Researcher: The target is an SCP domain-containing protein from Bacillota, possibly a single domain of it: MLTIFRGILNVPDDSGTNTSVRDLTSDESYILKQVNIERTKAGLASLQIDYSLVQTARVKSRDMINHGYFGHQSPTVGSPFDQMKKADIIYHNAGENIAGNPSAAGAMASWMNSPGHRADILNPKFNRIGIRVVNGEPYGKMLTQQFIG

The starting minibinder is: MSLSDLPDPPLDSRLLMEIEVDGYDLLVAEREYGDGSATHGIEINDDDAEGIELDEDGNIPFDADPDMTDEEIEELAREVFREALAAA

Backbone model:
Amino acid sequence: MLTIFRGILNVPDDSGTNTSVRDLTSDESYILKQVNIERTKAGLASLQIDYSLVQTARVKSRDMINHGYFGHQSPTVGSPFDQMKKADIIYHNAGENIAGNPSAAGAMASWMNSPGHRADILNPKFNRIGIRVVNGEPYGKMLTQQFIG
Amino acid sequence: MSLSDLPDPPLDSRLLMEIEVDGYDLLVAEREYGDGSATHGIEINDDDAEGIELDEDGNIPFDADPDMTDEEIEELAREVFREALAAA
């Protein structure tokens, strides 16, 4: 109940700085804005940012960089569903898009040009989103969108 | 593994489904590469992958026809995984 998914309590900040999940970077804010522009064009309600999902997406993007892989299955935190369950996130539907790209704009364009990724962004069953963009090699940026509804 | 072994950007992946086959929890994903090519892959936890042949992306790859439904893709993924497990 009070879990607290302000959930910062359950996922320590491993950067060594005092970082809050409520502080979206400019890349993350850009993606949220573009997602909701596209949804409005399609006649859909905007997705609400979910700070518990920002936290799980942050863990995912950093994990891919730190462990040198690109995929939905993590060697340390399991699947997106495992992450959400451990974070006490309640949902009926969930989805995940990931990308490696030099820029947030490039990733957003690529997602919208892919029928499957576009369908996740425009899925009427989703109402909340978490976004994390982490700078790192080999792609320049590692990006995660997690959706629930 | 060398970072140069990862695909060149842009690289995108969409999670399609989670399935259980013979006690294994698997993810099925669709990947899209910078040249516009796409493939389906089964992702398995590293601890469960012993003996199973994986491609250079760390997946069990398979081809799904463009007109397959999600149910048909699931059935194919189950078959592909059982074959990979039997070959291990």

Modeller: All structures and binding effects here are computed estimates that experiments would need to confirm.

Researcher: How does a design with L3E and D8F compare with the start? Both are in a binder loop, where Leu3 grazes target Gly68 and Pro138, and Asp8 grazes target Tyr139.

Modeller: It is predicted to outperform the start and becomes the working design. Glu3 meets target Pro102, while Phe8 packs against Pro138 and Tyr139, although binder Pro7 and Pro9 lose their Tyr139 contacts. An aromatic ring plausibly suits that patch, but either mutation could be responsible.

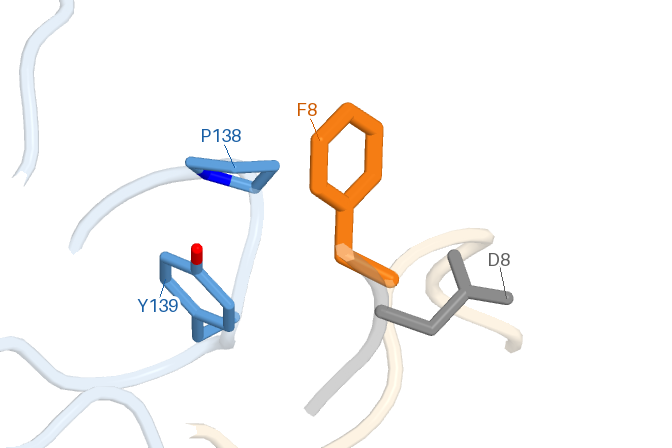
D8F beside target Pro138 and Tyr139, with the old side chain gray, the new one orange and target residues blue. Dashes in these pictures mark polar contacts in a single prediction; the text follows the consensus of the predictions, so the two can differ.

Researcher: Would L11F, E18D and A29I be a gain or a loss? In the binder's first strand, Leu11 contacts target Phe70 and Tyr139 and pairs backbones with Gly100, while Glu18 touches Phe81. Second-strand Ala29 brushes target His72.

Modeller: A large predicted loss. Asp18 retains Phe81 and Ile29 packs against His72, but Phe11 keeps only Phe70, and binder Phe8 loses its packing. The bulkier residues may disturb the strand pairing.

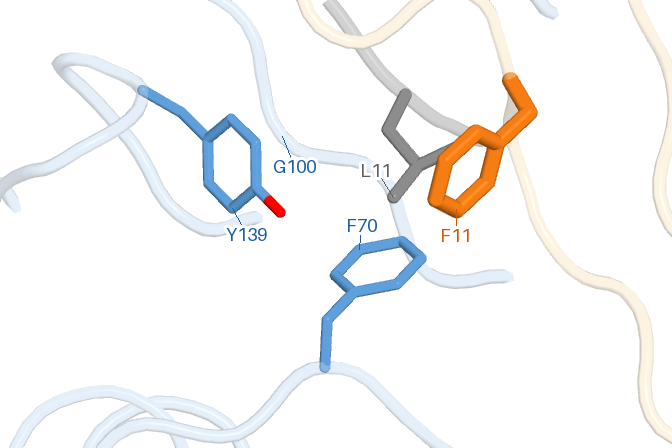
L11F with target Phe70, Gly100 and Tyr139.

Researcher: Are L11T, L15P, R31Q and I44E expected to keep, gain or lose binding? Besides Leu11, these replace Leu15, which contacts target His72, Pro80 and Phe81 and pairs with Glu96; Arg31, hydrogen-bonded to target Phe70's backbone; and Ile44, which skims Gln73.

Modeller: Likely to lose a great deal, with no reliable binding arrangement emerging. Proline lacks the backbone NH used in strand pairing, making L15P one suspect.

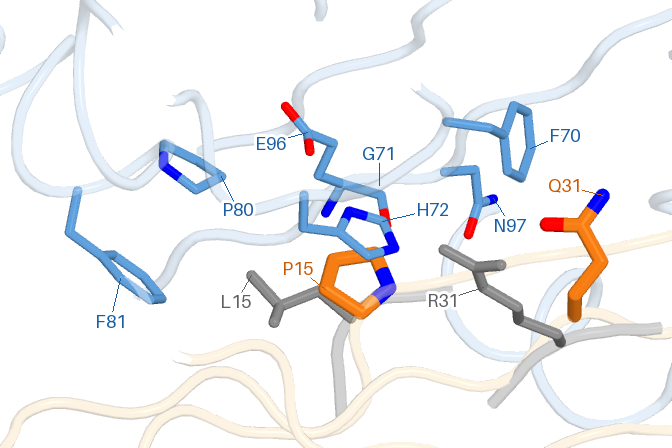
L15P and R31Q overlaid on the earlier pose, near target Phe70, His72, Phe81 and Glu96.

Researcher: Would L11F with L27M tighten or loosen the grip? Leu11 still pairs with target Gly100, and second-strand Leu27 lies against target His72, Gln73, Ser79 and Phe81.

Modeller: Loosen it sharply, the predictions say. Yet both replacements keep the old contacts, and Met27 adds target Pro80, so the contacts don't explain this result.

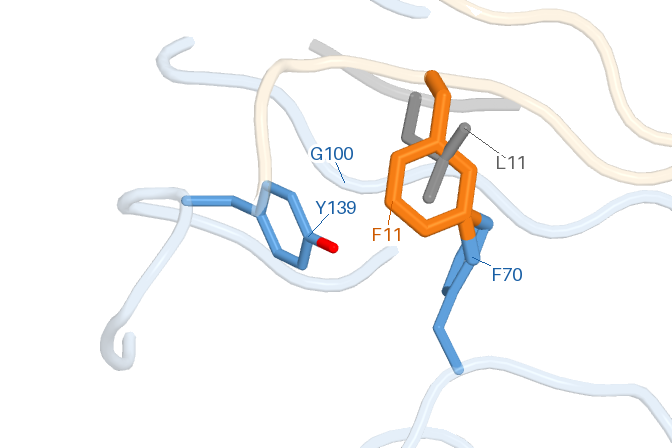
L11F beside target Phe70, Gly100 and Tyr139.

Researcher: What's the outcome of D12Q, R14L, R31F and D46S? Asp12 hydrogen-bonds to target Ser110 and touches Trp111 and His117. Arg14 contacts target Gly116 and His117 and forms a salt bridge with Asp120. Arg31 bonds to Phe70's backbone, and Asp46 grazes Pro75.

Modeller: A predicted improvement, and all four carry forward. Gln12 adds target Ala99 and bonds to Ser110's backbone. Leu14 keeps Gly116 and His117, Phe31 covers Phe70 and Gly71, and Ser46 changes little. Better packing may outweigh the lost salt bridge, though no mutation is isolated.

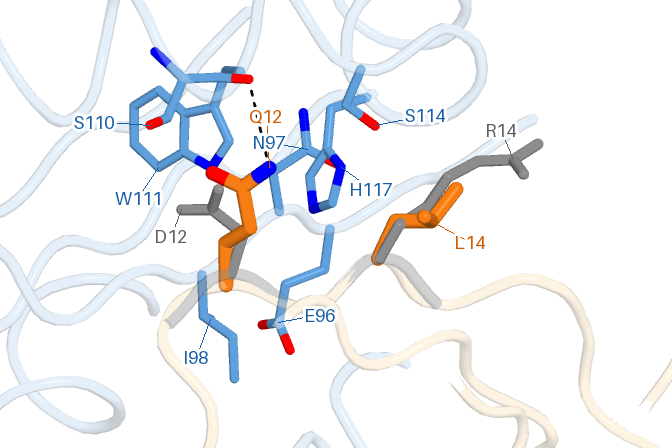
D12Q and R14L near target Ser110, Trp111 and His117.

Researcher: How do S4A, Q12G and L16V compare with the working design? Binder Ser4 and Leu16 have no steady target contact, whereas Gln12 sits among target Ala99, Ser110, Trp111 and His117.

Modeller: They fall far short in the predictions, with no dependable docking. Glycine removes Gln12's side chain and makes the strand more flexible, which may contribute.

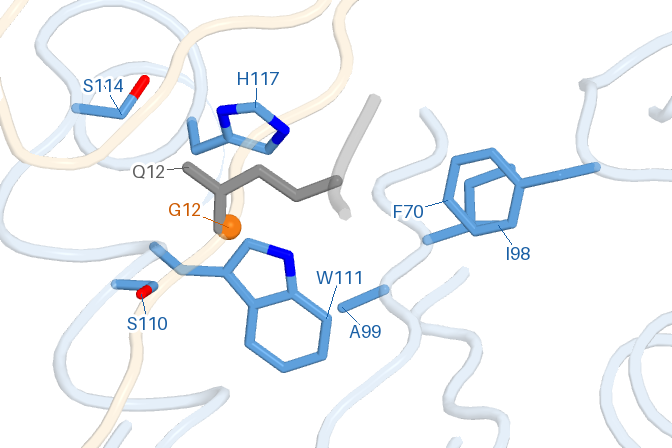
Q12G overlaid on the earlier pose, near target Ala99, Ser110, Trp111 and His117.

Researcher: Would Q12T, E43R and N45D be a gain or a loss? Gln12 bonds to target Ser110. Third-strand Glu43 lies along target Gly71, His72 and Gln73, bonding to the backbone of the last two, and Asn45 brushes Gln73.

Modeller: A heavy computed loss. Thr12 loses Ser110, and Arg43 merely touches Gln73. Asp45 bonds to Gln73 but approaches the like-charged target Asp82. Lost hydrogen bonds and repulsion could both matter.

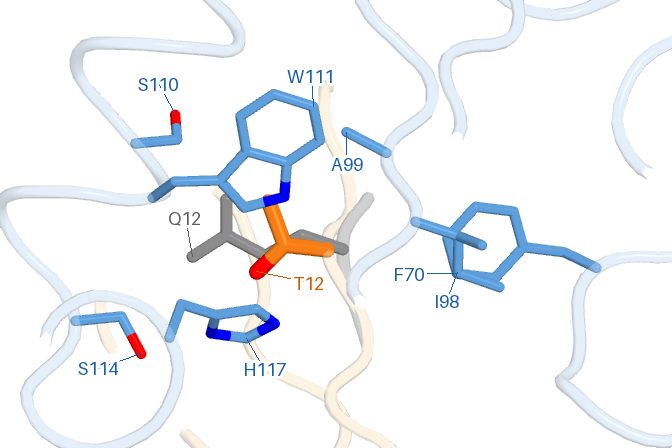
Q12T near target Ala99, Ser110, Trp111 and His117.

Researcher: Should L11V, L15Y and S46D keep, gain or lose binding? Leu11 touches target Tyr139, Leu15 nestles among His72, Pro80, Phe81 and Glu96, and Ser46 skims Pro75.

Modeller: They are expected to lose much of it. Val11 keeps its backbone pairing but loses Tyr139, and Asp46 still skims Pro75. Tyr15 loses Pro80 and Glu96, while binder Leu27 leaves Phe81, suggesting tyrosine is too large here.

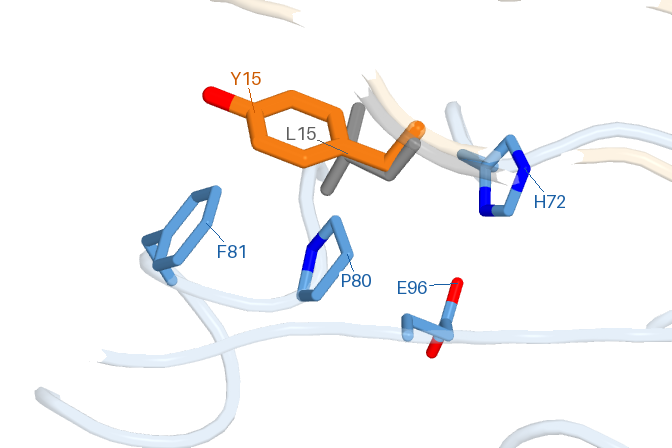
L15Y with target His72, Pro80, Phe81 and Glu96.

Researcher: Would Q12H, S13A and L14I tighten or loosen the grip? Gln12 bonds to target Ser110, Ser13 bonds to His72 and pairs with Ile98, and Leu14 rests on Gly116 and His117.

Modeller: Loosen it greatly, as modelled. His12 bonds to His117 instead of Ser110, and Ala13 lacks the hydroxyl for His72. Ile14 adds target Asp120, but binder Leu27 and Glu32 lose packing. The altered hydrogen bonds are a plausible cause.

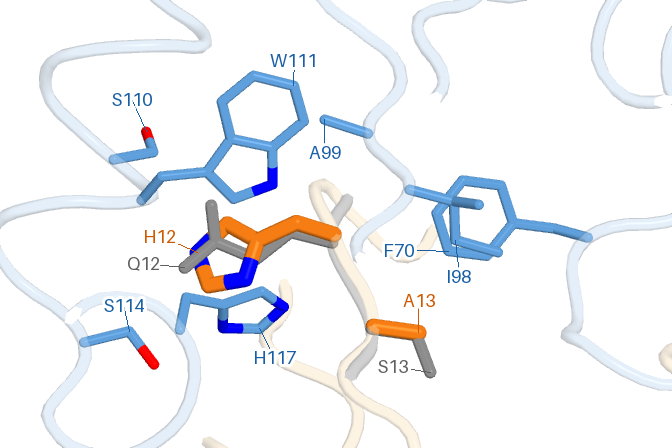
Q12H and S13A near target Ile98, Ser110 and His117.

Researcher: What's the outcome of F8N, L11I and L14H? Phe8 by now has no steady target contact, Leu11 pairs with target Gly100 and touches Tyr139, and Leu14 contacts Gly116 and His117.

Modeller: A computed improvement, giving a new working design. Asn8 stays free, Ile11 keeps only the backbone pairing, and His14 retains leucine's contacts. The contacts offer no explanation, though isoleucine generally favors strands.

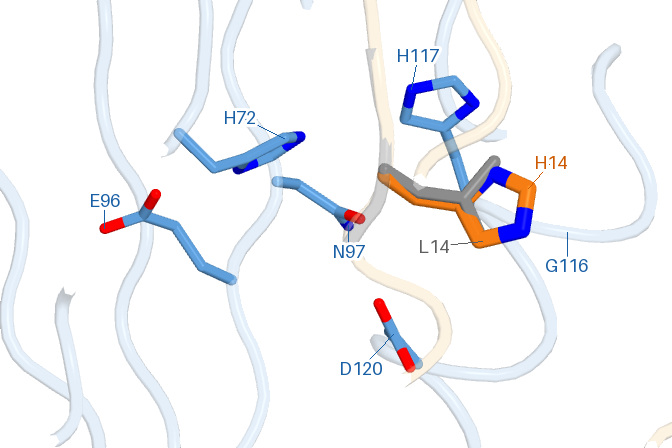
L14H near target Gly116, His117 and Asp120.

Researcher: How do S4A and E18Q compare? Ser4 makes no lasting contact, and Glu18 touches target Phe81 close to the like-charged Asp82.

Modeller: They closely match the working design in predicted affinity and are not kept. Ala4 remains free, and Gln18 still touches Phe81. Removing that charge apparently matters little.

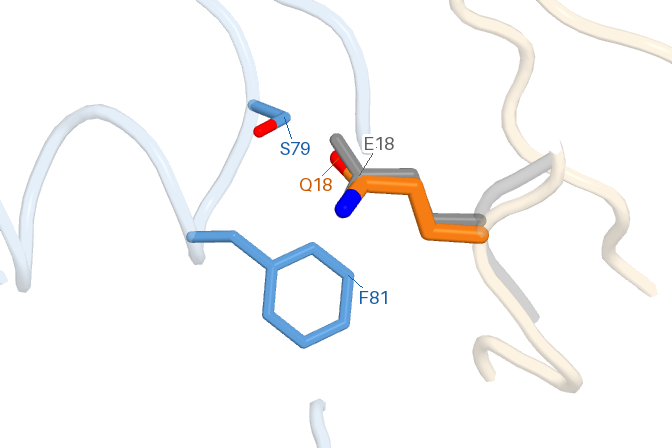
E18Q near target Ser79 and Phe81.

Researcher: Would P9I, P10A, E32P and E43S be a gain or a loss? Pro9 grazes target Tyr139, and Pro10 bonds to it through the backbone and touches Phe70. Glu32 bonds to target Ser114 and touches His117, while Glu43 bonds to His72 and Gln73.

Modeller: A predicted loss. Ile9 and Ala10 only brush the target, Pro32 and Ser43 lose the glutamates' hydrogen bonds, and binder Gln12 leaves Ser110 and Trp111. Extra packing by binder Ile11 seemingly cannot compensate.

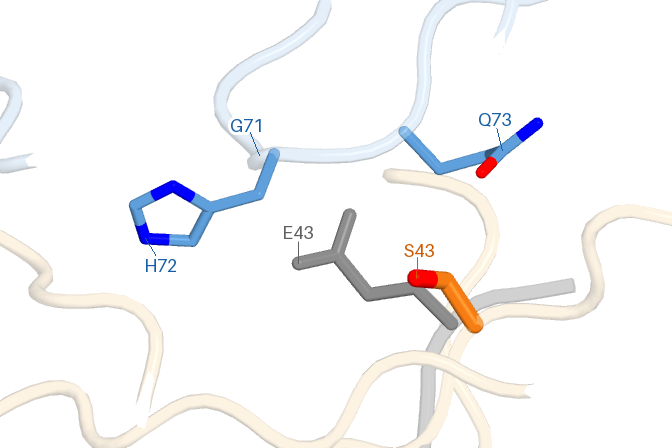
E43S with target Gly71, His72 and Gln73.

Researcher: Are Q12N, H14E, L27F and E32L likely to keep, gain or lose binding? Gln12, His14 and Glu32 all touch target His117, and Leu27 spans His72, Gln73, Ser79 and Phe81.

Modeller: Likely to lose it by a wide margin. Asn12 still bonds to Ser110, but positions 12, 14 and 32 all leave His117. Glu14 shifts to target Ala119 and Asp120, where the charges may repel, and Phe27 loses His72 and Phe81.

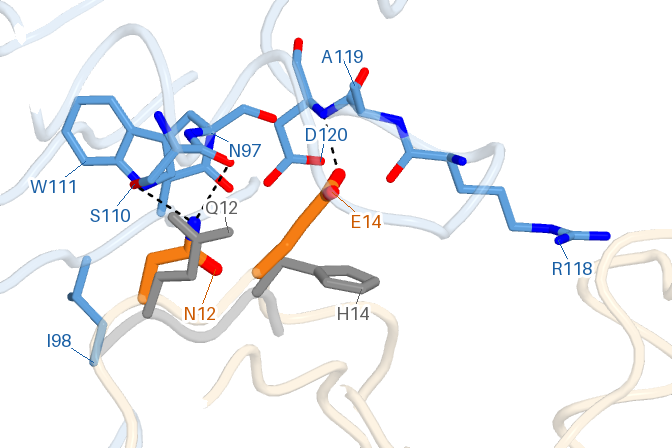
Q12N and H14E near target Ser110, Trp111, Ala119 and Asp120.

Researcher: Would P9F and L15S tighten or loosen the grip? Pro9 skims target Tyr139, and Leu15 packs among His72, Pro80, Phe81 and Glu96.

Modeller: The predicted grip is much looser. Phe9 gains packing on target Pro138 and Tyr139. Ser15 keeps the strand pairing and adds a bond to Glu96, but loses Pro80 and Phe81, probably leaving that hydrophobic patch underfilled.

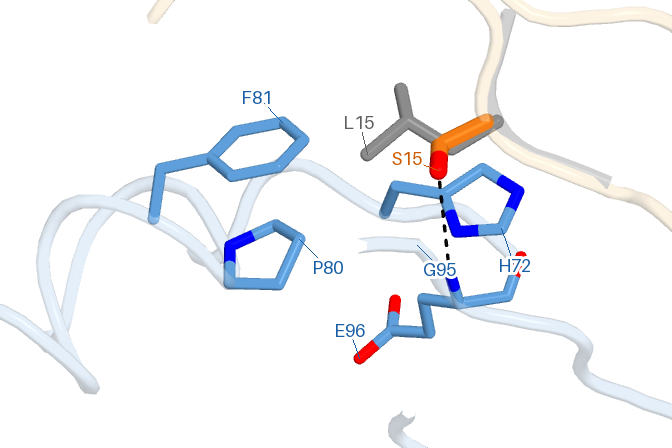
L15S with target His72, Pro80, Phe81 and Glu96.

Researcher: What's the outcome of I11S and A29Y? Ile11 pairs with target Gly100, and Ala29 brushes His72.

Modeller: A steep predicted reduction, without a trustworthy bound arrangement. Serine may support the strand less well, or tyrosine may crowd His72.

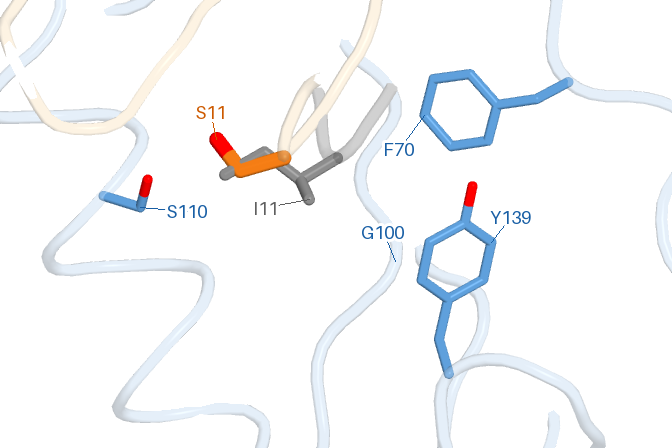
I11S overlaid on the earlier pose, near target Phe70, Gly100 and Tyr139.

Researcher: How do E3L, S4A and E18Q compare? Glu3 and Ser4 currently have no steady target contact, and Glu18 touches target Phe81 near Asp82.

Modeller: They outperform the working design in the predictions, and all carry forward. Leu3 pairs backbones with target Gly68 and packs against Tyr69, Phe70, Pro138 and Tyr139, a ring-rich patch suited to leucine. Ala4 stays free and Gln18 keeps Phe81. Those two were neutral together earlier, which points to E3L, even though it restores a starting residue that originally made only slight contact.

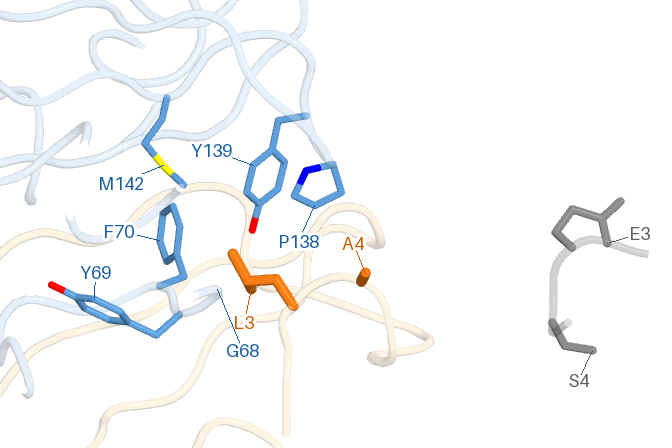
E3L and S4A near target Gly68, Tyr69, Phe70, Pro138 and Tyr139, with the old binder overlaid on the new pose.

Researcher: Would I11F and E43H be a gain or a loss? Ile11 pairs with target Gly100, and Glu43 bonds to the backbone of His72 and Gln73.

Modeller: A large modelled loss. Phe11 adds packing on target Phe70 and Tyr139, but binder Leu3 and Pro10 lose Phe70, perhaps displaced by the ring. His43 also loses both hydrogen bonds.

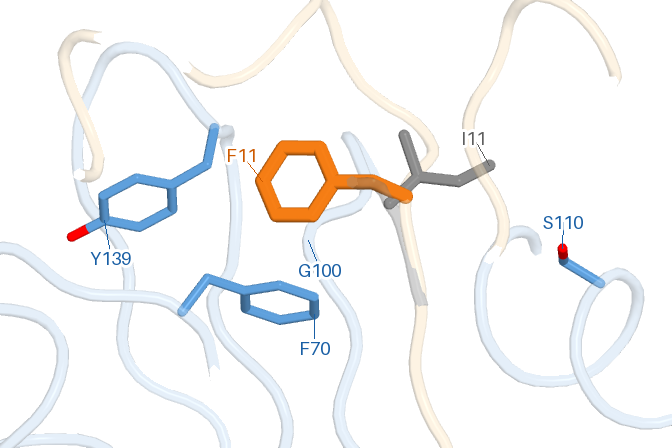
I11F among target Phe70, Gly100 and Tyr139.

Researcher: Should P9F, Q18M and F31W keep, gain or lose binding? Pro9 grazes target Tyr139, Gln18 touches Phe81, and Phe31 covers Phe70 and Gly71.

Modeller: They are expected to lose substantially. Phe9 reaches Pro138 and Tyr139, Met18 keeps Phe81, and Trp31 bonds to Phe70's backbone but leaves Gly71. Binder Leu3 loses Phe70 and its Gly68 pairing, so the larger rings may crowd it.

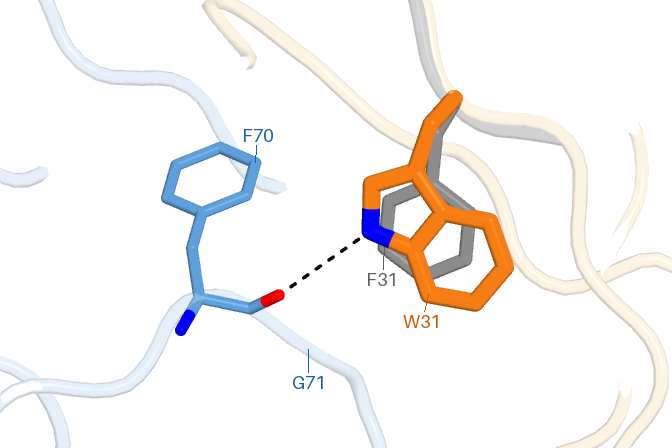
F31W beside target Phe70 and Gly71.

Researcher: Would Q12S and E43Q tighten or loosen the grip? Gln12 contacts target Ala99, Ser110, Trp111 and His117, and Glu43 lies along Gly71, His72 and Gln73.

Modeller: Loosen it, by prediction. Gln43 preserves both hydrogen bonds, whereas Ser12 retains only Ala99. Serine's short reach is the likelier cause, though the lost charge could contribute.

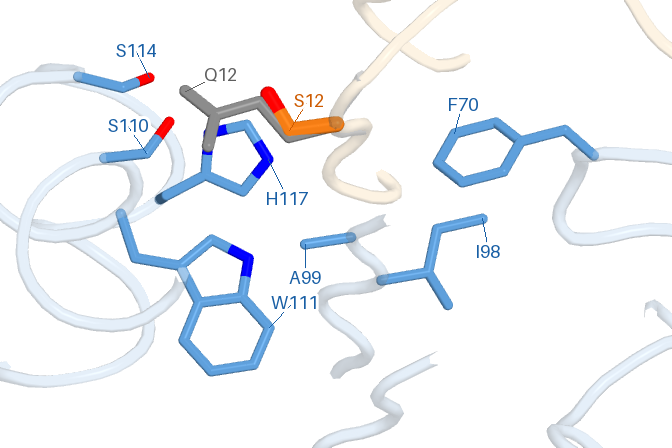
Q12S near target Ala99, Ser110, Trp111 and His117.

Researcher: Which design is best overall?

Modeller: The working design that gained E3L, S4A and E18Q, predicted to bind far better than the start through a confidently modelled interface: MSLADLPNPPIQSHLLMQIEVDGYDLLVAEFEYGDGSATHGIEINSDDAEGIELDEDGNIPFDADPDMTDEEIEELAREVFREALAAA

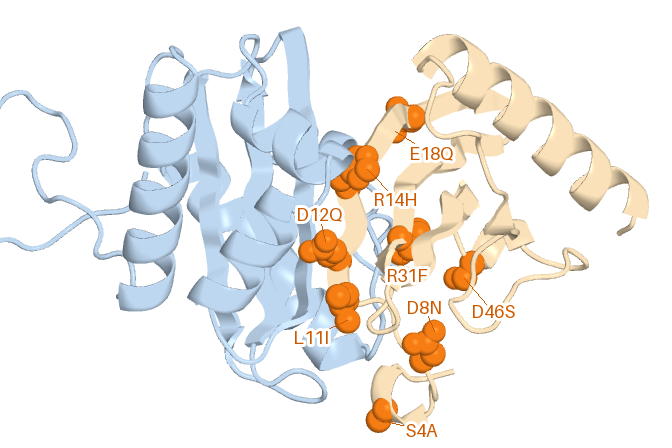
The final complex, with the target pale blue, the binder pale orange and side chains differing from the start as orange spheres.

Researcher: What does this target want from a binder?

Modeller: The predictions favor a strand whose positions 11, 13 and 15 pair with target Gly100, Ile98 and Glu96. They favor isoleucine at 11, glutamine at 12 to reach Ser110, Trp111 and His117, serine at 13 to bond with His72, and histidine or leucine at 14. Medium-sized hydrophobic residues suit the flanks, with binder Leu15 and Leu27 against target Phe81, and Leu3 against Tyr69, Phe70 and Tyr139. Binder Pro10 and Phe31 cover target Phe70, while Glu32 bonds to Ser114 and Glu43 to the backbone of His72 and Gln73.

Most mutations came in groups, so the warnings are tentative. The predictions disfavor phenylalanine at binder positions 9 and 11, shorter side chains at 12, proline, serine or tyrosine at 15, and replacements at 43 that give up its hydrogen bonds.